Tuning a minibinder against a DUF7344 protein

The target was a DUF7344 domain-containing protein from Natranaeroarchaeum, or possibly one domain of it: MTTNTPSDSATAPPEELFGAVASEPRQVALRAIAATEDRPIELEHLAERVAGELHVGGATMTEAERVRIALHHNHLPKLEESGLIRYDEDGKTVDVAGNGLDRRVLELIEPTGMAD

The starting design was a minibinder of 93 residues: SEEELEEKAKKFMKNALKQFKEKVKELPKNASDEELFRIFDEIIDEAYDELFEGNGIDKDDEERVSLLIDHIVEAYEKAFEEYKKIVKEFKNN

Here is the predicted structure of the unmutated complex.
């Protein structure tokens, strides 16, 4: 995201957006959220999807727990502060913040290449 | 310090296992594997909340948070092996 869109209340400034997506786990989390039809998404289910993406042969229970801890205490709060998602900390559910996952954000989190 | 974070993670995980052992004593003998793990997971989650909230961890200090998580996962791996033993003993009762 290189410019603000006046009509988008959830568009993050470029600096905050870069910080939010600088971490591979945060990029994977955003992609998983974008791909999930049933929202809000329970933290446990998101963590399983993210852990599966990070560990090619499938994630162990310990790997899923690492991701769940990191999402709850680190990644989801940072993504929410950047305006990309909404995280219900008490209910442990994730939703998209307005237009937080627009095309420009999705392009930034693609693995290497700019495959539109 | 890193040693302080490691010791905190181990302490909280040991306490979580103790709580799980006590909770298991209250469960009906036919509790499923899924129910047992969910109870363990809830206790672990409460321990994480206490660790991150009650011990002065600055959540904006991403490096310290990441280090704490690394130590928590190491402690969790050992705790999970003990969890499996507790579940096996419960089922043999």
């Amino acid at each position: 995201m290189t410019t603000n869109t006046p009509s988008d209340s959830a568009t993050a400034p470029p600096e905050e957006l870069f910080g939010a997506v600088a971490s591979e786990p945060r990029q994977v989390a955003l992609r998983a959220i974008a791909a999930t039809e049933d929202r809000p998404i329970e933290l446990e289910h998101l963590a399983e999807r993210v852990a599966g993406e990070l560990h090619v042969g499938g994630a162990t229970m310990t790997e899923a727990e690492r991701v769940r801890i990191a999402l709850h205490h680190n990644h989801l709060p940072k993504l929410e502060e950047s305006g990309l998602i909404r995280y219900d900390e008490d209910g442990k559910t994730v939703d998209v913040a307005g237009n937080g996952l627009d095309r420009r954000v999705l392009e930034l989190i693609e693995p290497t290449g700019m495959a539109d | 310090s890193e040693e302080e974070l490691e010791e905190k993670a181990k302490k909280f995980m040991k306490n979580a296992l103790k709580q799980f052992k006590e909770k298991v004593k209250e469960l009906p003998k036919n509790a499923s594997d899924e129910e047992l793990f969910r109870i363990f997971d809830e206790i672990i989650d409460e321990a994480y909340d206490e660790l991150f909230e009650g011990n002065g961890i600055d959540k904006d200090d991403e490096e310290r948070v990441s280090l704490l998580i690394d130590h928590i996962v190491e402690a969790y791996e050992k705790a999970f092996e003990e969890y499996k033993k507790i579940v096996k003993e419960f089922k043999n009762n």

The site on the target was mostly helical. It ran from Met61 and Thr62, past the charged Glu65, Arg66 and Arg68 and the nonpolar Ile69 and Ala70, to His72, His73, Asn74, Pro77, Lys78 and Glu81. Arg26, Leu43 and a strand residue, Lys92, completed the surface. All structures and binding changes described here were predicted by a computational model, not observed in an experiment.

The first variant changed the binder's aspartate 70, in helix 3, to tyrosine. The starting design had no reliable placement on the target, so the aspartate's partners were unknown. The variant ranked lower and was dropped. It could not be placed either, which left the cost of trading a small acid for an aromatic ring unexplained.

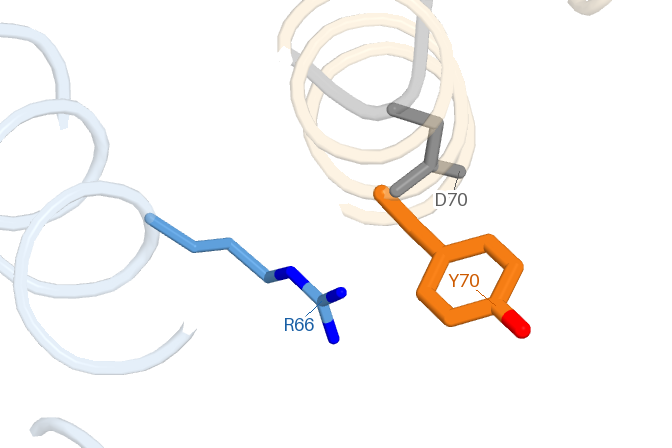
Aspartate 70 to tyrosine near target Arg66, with the old side chain in gray, the new one in orange and the target in blue. These views use one predicted model apiece and draw its polar contacts as dashes; the text counts only contacts that most of the models share.

The next variant of the starting design combined arginine 38 to isoleucine, in helix 2, with valine 73 to glutamate, in helix 3. Predicted binding was weaker. Both mutations made the binder more negative, but without a dependable pose neither could be singled out.

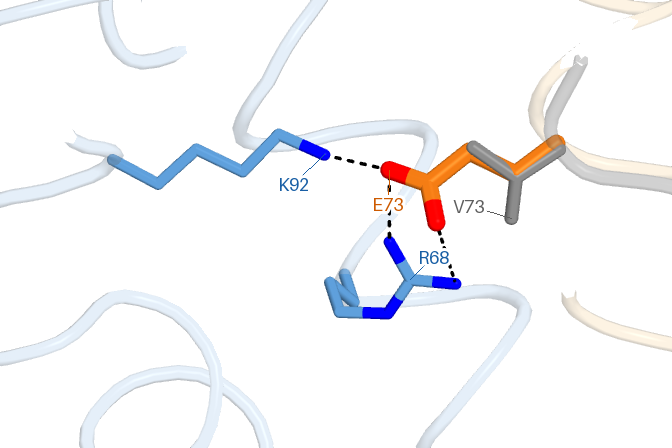
Valine 73 to glutamate with target Arg68 and Lys92, the old binder laid onto the new pose.

Phenylalanine 80 to serine replaced a large ring in helix 3, its contacts also unknown, with a small polar group. The ranking hardly moved, and the starting design stayed. The serine made no consistent contact with the target.

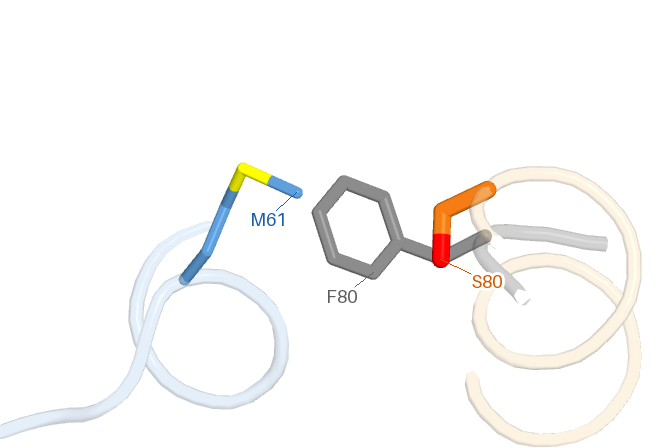
Phenylalanine 80 to serine, beside target Met61.

In helix 2 of the still unplaced binder, aspartate 45 to methionine exchanged a short acid for a flexible, nonpolar chain. This came out ahead in the prediction and became the best design so far. The binder now had a defined pose, with Met45 resting against target Arg68, His72 and Lys92. Arginine and lysine carry their charges on long hydrocarbon stems, which probably offered methionine a packing surface despite the positive surroundings.

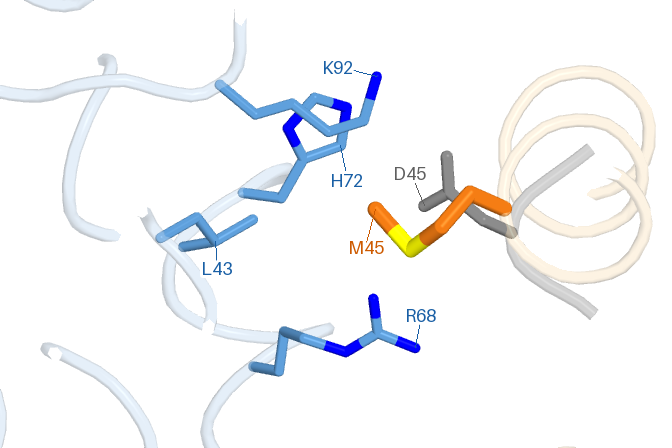
Aspartate 45 to methionine, among target Leu43, Arg68, His72 and Lys92.

With Met45 in place, aspartate 41 to tryptophan was paired with serine 66 to glutamate. Binder Asp41, in helix 2, had formed a salt bridge with target Arg68 while lying near the like-charged Glu65. Binder Ser66, in helix 3, had hydrogen-bonded to target Arg66. The pair ranked far lower, and the pose became uncertain. Losing the salt bridge was a plausible cause, though the bulky ring or the new glutamate could also have contributed.

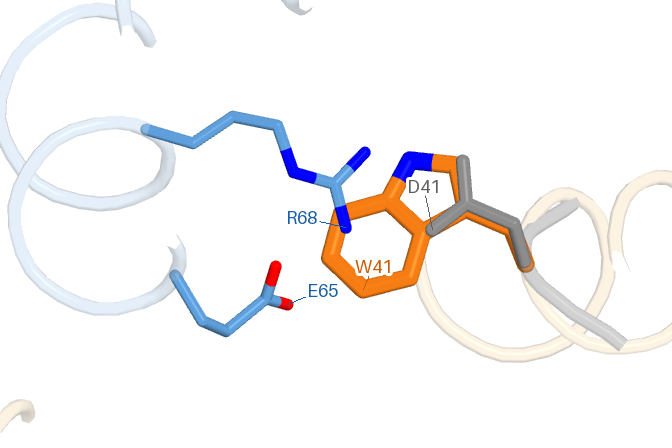
Aspartate 41 to tryptophan with target Glu65 and Arg68, the variant laid onto the earlier design's pose.

Aspartate 41 to asparagine, made alone, kept the side chain's shape but removed the charge that attracted target Arg68 and repelled target Glu65. Predicted binding was much weaker, with no clear placement. The attraction apparently outweighed the repulsion, and both variants at this position were consistent with a need for the acid.

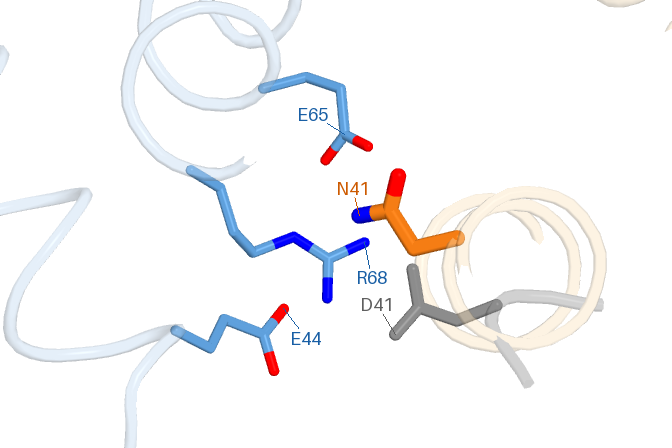
Aspartate 41 to asparagine, with target Glu44, Glu65 and Arg68.

Tyrosine 48 to phenylalanine came together with glutamate 62 to serine. In helix 2, Tyr48 had lain against target Glu65 and Ile69 and hydrogen-bonded to that glutamate. In helix 3, Glu62 had formed a salt bridge with target Arg26 and touched Lys78. The variant fell far behind in the prediction and lost its defined pose. Each mutation removed an interacting polar group, so either or both may have been responsible.

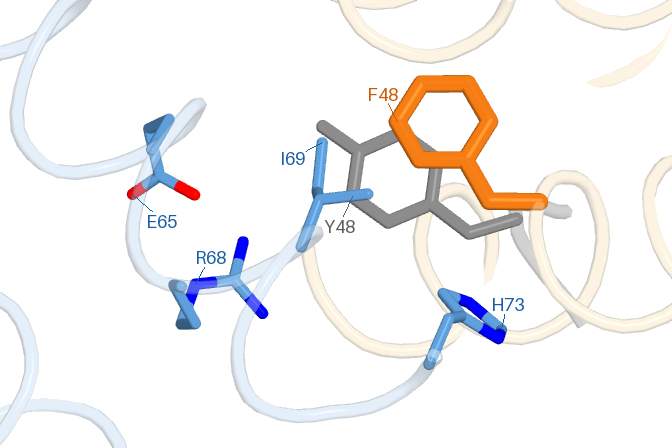
Tyrosine 48 to phenylalanine, with target Glu65, Arg68, Ile69 and His73.

Isoleucine 69 to serine altered a helix 3 residue that had nestled against Arg66, Ile69 and Ala70 of the target. The mutation was expected to hurt badly, and the model could no longer settle on a pose. A small polar serine was probably a poor cover for this largely nonpolar patch.

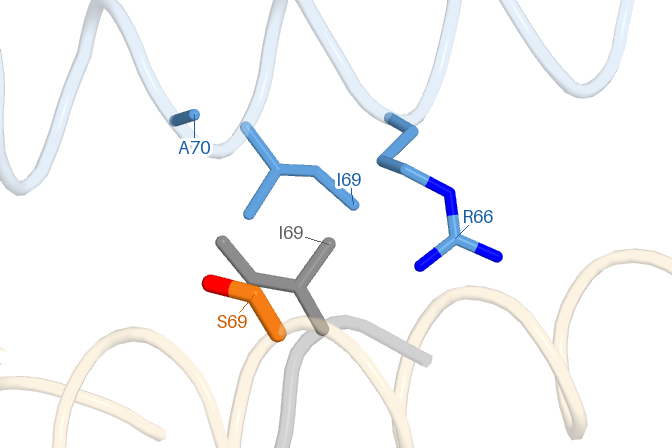
Binder isoleucine 69 to serine, facing target Arg66, Ile69 and Ala70.

One helical turn along, valine 73 to isoleucine added a carbon to a side chain that had touched target Thr62 and Arg66. Predicted binding was stronger, and Ile73 joined Met45 in the best design so far. It lay against target Glu65 and Arg66, where the extra reach may have fitted their hydrocarbon stems more snugly.

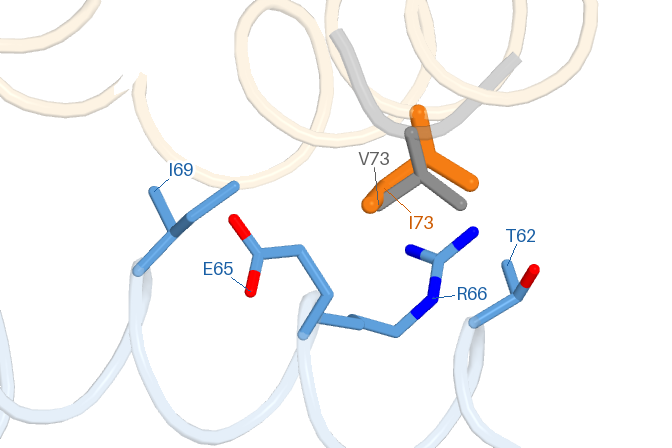
Valine 73 to isoleucine, with target Thr62, Glu65, Arg66 and Ile69.

Isoleucine 44 to valine made the opposite exchange in helix 2, at a residue that had only grazed target Glu65. The variant ranked about level and was not kept. Valine brushed the same glutamate, suggesting that the missing carbon had contributed little.

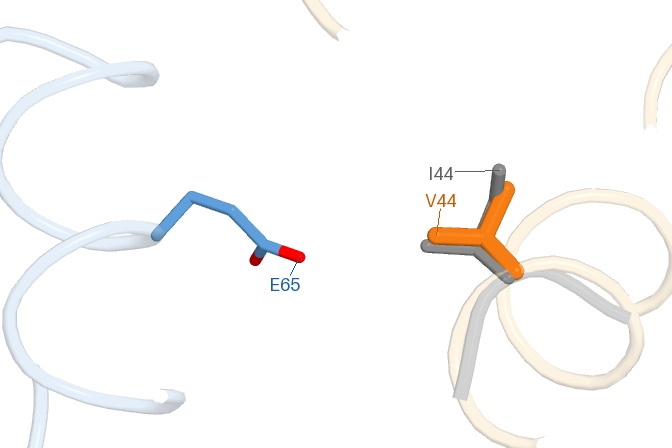
Isoleucine 44 to valine, near target Glu65.

Valine 65 to isoleucine enlarged a helix 3 residue that had rested on target Asn74. Predicted binding was essentially unchanged, so the valine stayed. Isoleucine kept that contact and binder Glu62 now touched the asparagine too, but the added contact brought no evident benefit.

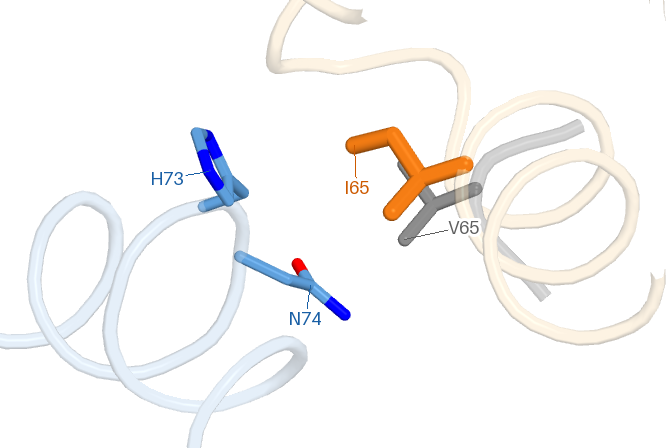
Valine 65 to isoleucine, beside target His73 and Asn74.

In the loop before helix 3, aspartate 60 was changed to alanine. The aspartate had formed a salt bridge with target Lys78, close to the negative charge of target Glu81. This variant ranked far lower. Alanine scarcely reached the lysine, and the neighboring binder Lys59 lost both its contact with target Pro77 and its salt bridge to Glu81. The aspartate may therefore have helped position the loop as a whole.

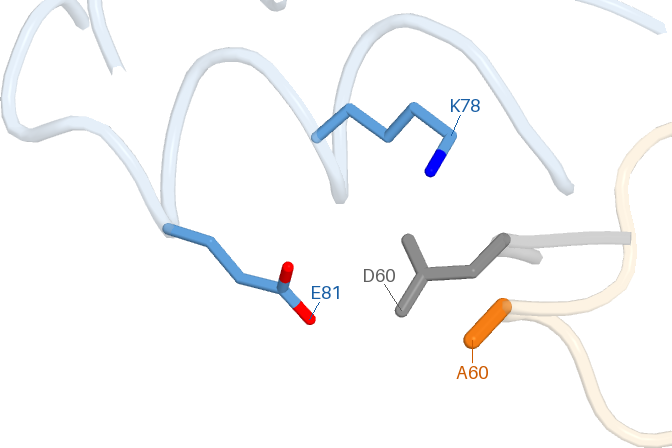
Aspartate 60 to alanine, with target Lys78 and Glu81.

Isoleucine 44 to alanine cut further into the side chain that had skimmed target Glu65. It came out far behind in the prediction, without a trustworthy pose. So faint a contact could hardly explain that. Since valine had been tolerated, a branched nonpolar residue here perhaps supported the binder's own helix packing.

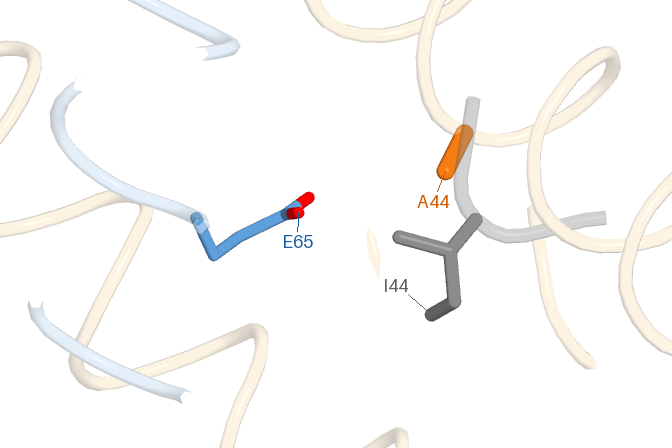
Isoleucine 44 to alanine, near target Glu65.

Another variant joined methionine 45 to aspartate with glutamate 77 to aspartate. Binder Met45 had been leaning on target Arg68 and Lys92, and Glu77, in helix 3, on target Thr62. Predicted binding was much weaker and the placement unreliable. Undoing the earlier gain at position 45 was the likely cause, although shortening residue 77 was never tested alone.

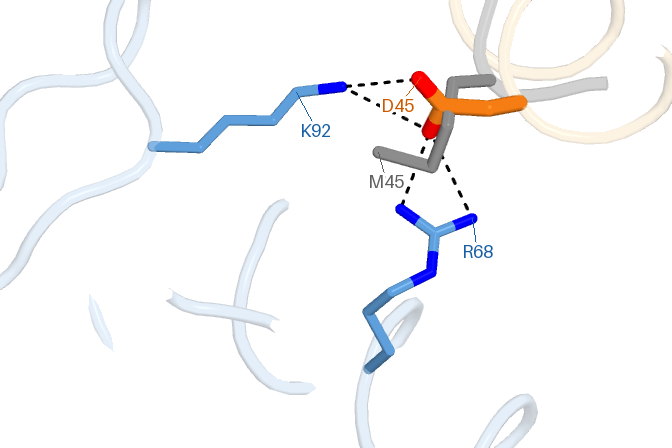
Methionine 45 to aspartate, with target Arg68 and Lys92.

Lysine 59 to histidine was then tried alongside tyrosine 76 to alanine. The loop lysine had touched target Pro77, Lys78 and Glu81, forming a salt bridge with the glutamate, while the helix 3 tyrosine had lain against target Glu65. The combination ranked far lower and gave no dependable pose. The lost charge, the lost ring or both could have accounted for it.

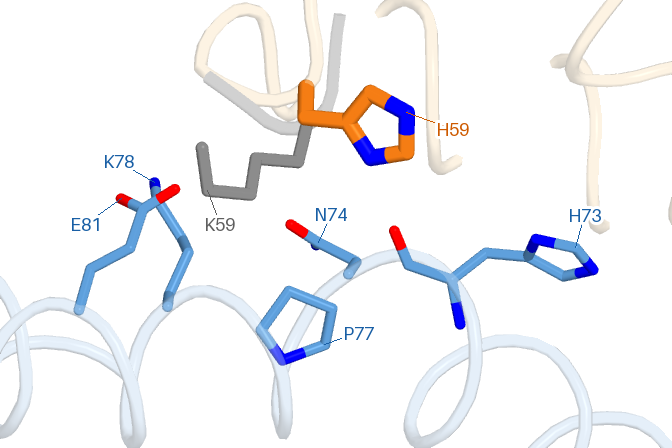
Lysine 59 to histidine, with target His73, Asn74, Pro77, Lys78 and Glu81.

Lysine 59 to histidine was also combined with glutamate 62 to aspartate, shortening an acid that by then formed salt bridges with target Arg26 and Lys78. This variant ranked higher, and both mutations were carried forward. His59 touched target Pro77 and Glu81, hydrogen-bonded to that glutamate and made a backbone hydrogen bond with target Asn74. Asp62 kept the salt bridges and added its own hydrogen bond to Asn74. Elsewhere, binder Ile73 gained contact with target Thr62, while binder Asp60 lost its salt bridge to Lys78.

The new hydrogen bonds plausibly drove the gain, but the credit belonged to the pair. The result also suggested that removing binder Tyr76 had been the main problem in the previous variant.

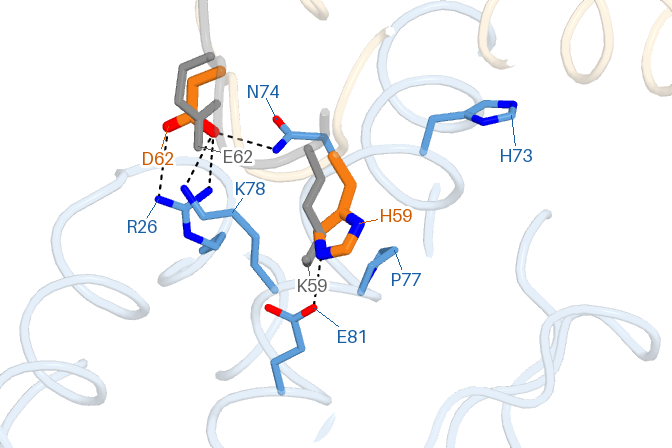
Lysine 59 to histidine and glutamate 62 to aspartate, with target Arg26, His73, Asn74, Pro77, Lys78 and Glu81.

Glutamate 74 to proline changed a helix 3 residue with no lasting target contact. The mutation was expected to help, and it entered the best design so far. Proline had no regular partner on the target either, so the contacts did not explain the gain. Proline usually disrupts or bends a helix, and a small change in shape may have suited this one.

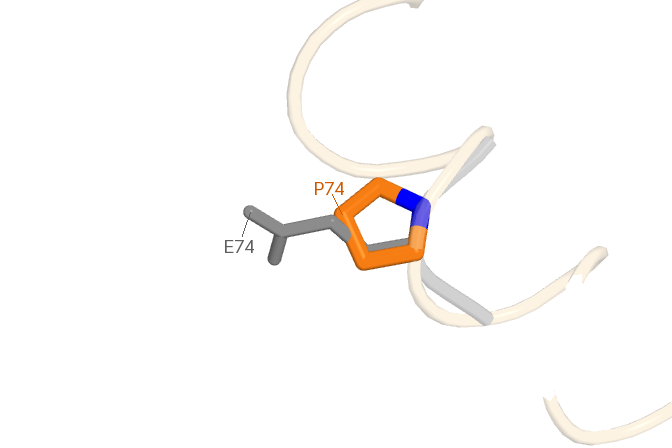
Glutamate 74 to proline, with no target residue near enough to be drawn.

Aspartate 62 to histidine replaced the acid that paired with target Arg26 and Lys78 and hydrogen-bonded to Asn74. Predicted binding was far weaker. Histidine kept the hydrogen bond but not the salt bridges, and binder Asp60 lost a backbone hydrogen bond with target Lys78. Negative charge seemed to be what mattered here, in keeping with the earlier variant that carried a serine.

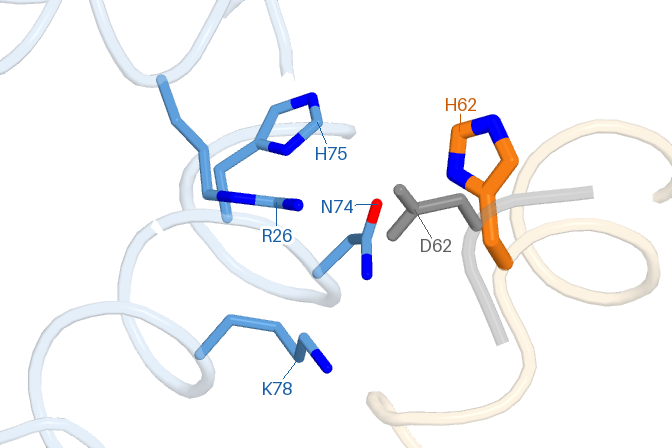
Aspartate 62 to histidine, with target Arg26, Asn74, His75 and Lys78.

Tyrosine 48 to histidine put a smaller ring where the tyrosine had contacted target Glu65 and Ile69. It came out behind in the prediction and was set aside. Histidine still hydrogen-bonded to the glutamate and touched the isoleucine, but no longer lay against the glutamate. The larger ring probably supplied packing that a hydrogen bond could not replace.

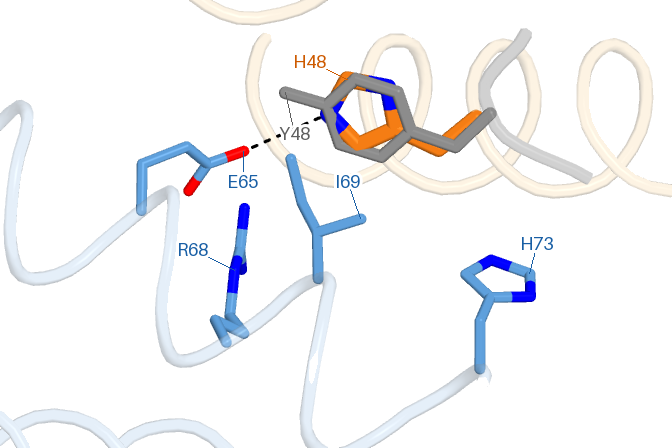
Tyrosine 48 to histidine, with target Glu65, Arg68, Ile69 and His73.

The best design overall carried aspartate 45 to methionine, lysine 59 to histidine, glutamate 62 to aspartate, valine 73 to isoleucine and glutamate 74 to proline. It ranked far higher than the start, and its interface was predicted with confidence.

Its sequence was: SEEELEEKAKKFMKNALKQFKEKVKELPKNASDEELFRIFDEIIMEAYDELFEGNGIDHDDDERVSLLIDHIIPAYEKAFEEYKKIVKEFKNN

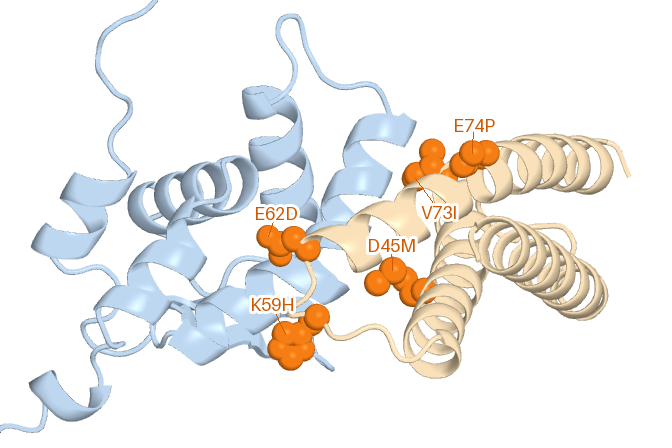
The whole final complex, with the target in pale blue, the binder in pale orange and the side chains that differ from the start as orange spheres.

Across the middle of the site, the predictions favored nonpolar and aromatic side chains, even against charged target residues. They preferred methionine to aspartate at binder position 45, against target Arg68 and Lys92. They favored isoleucines at 69 and 73 over the target helix from Thr62 to Ala70, and tyrosine at 48 to both cover and hydrogen-bond to target Glu65. Binder Phe52 extended the packing to target Ile69 and His73, binder Val65 to Asn74, and binder Tyr76, Glu77 and Phe80 to target Glu65, Thr62 and Met61, respectively, though their individual importance was less clear.

Around that packing, the predictions favored acids facing the target's positive charges: Asp41 for target Arg68, and Asp62 for target Arg26 and Lys78. Binder Asp70 paired with target Arg66 in the final model, which may explain why tyrosine ranked lower there. In the loop, they favored keeping Asp60 and, together with Asp62, placing a histidine at 59 to reach target Asn74 and Glu81. Proline at binder position 74 was preferred for no visible reason. The changes to avoid, by these predictions, were removing the charge from those acids, shrinking binder Ile69 or Tyr48, and cutting Ile44 down to alanine, however little of the target it touched.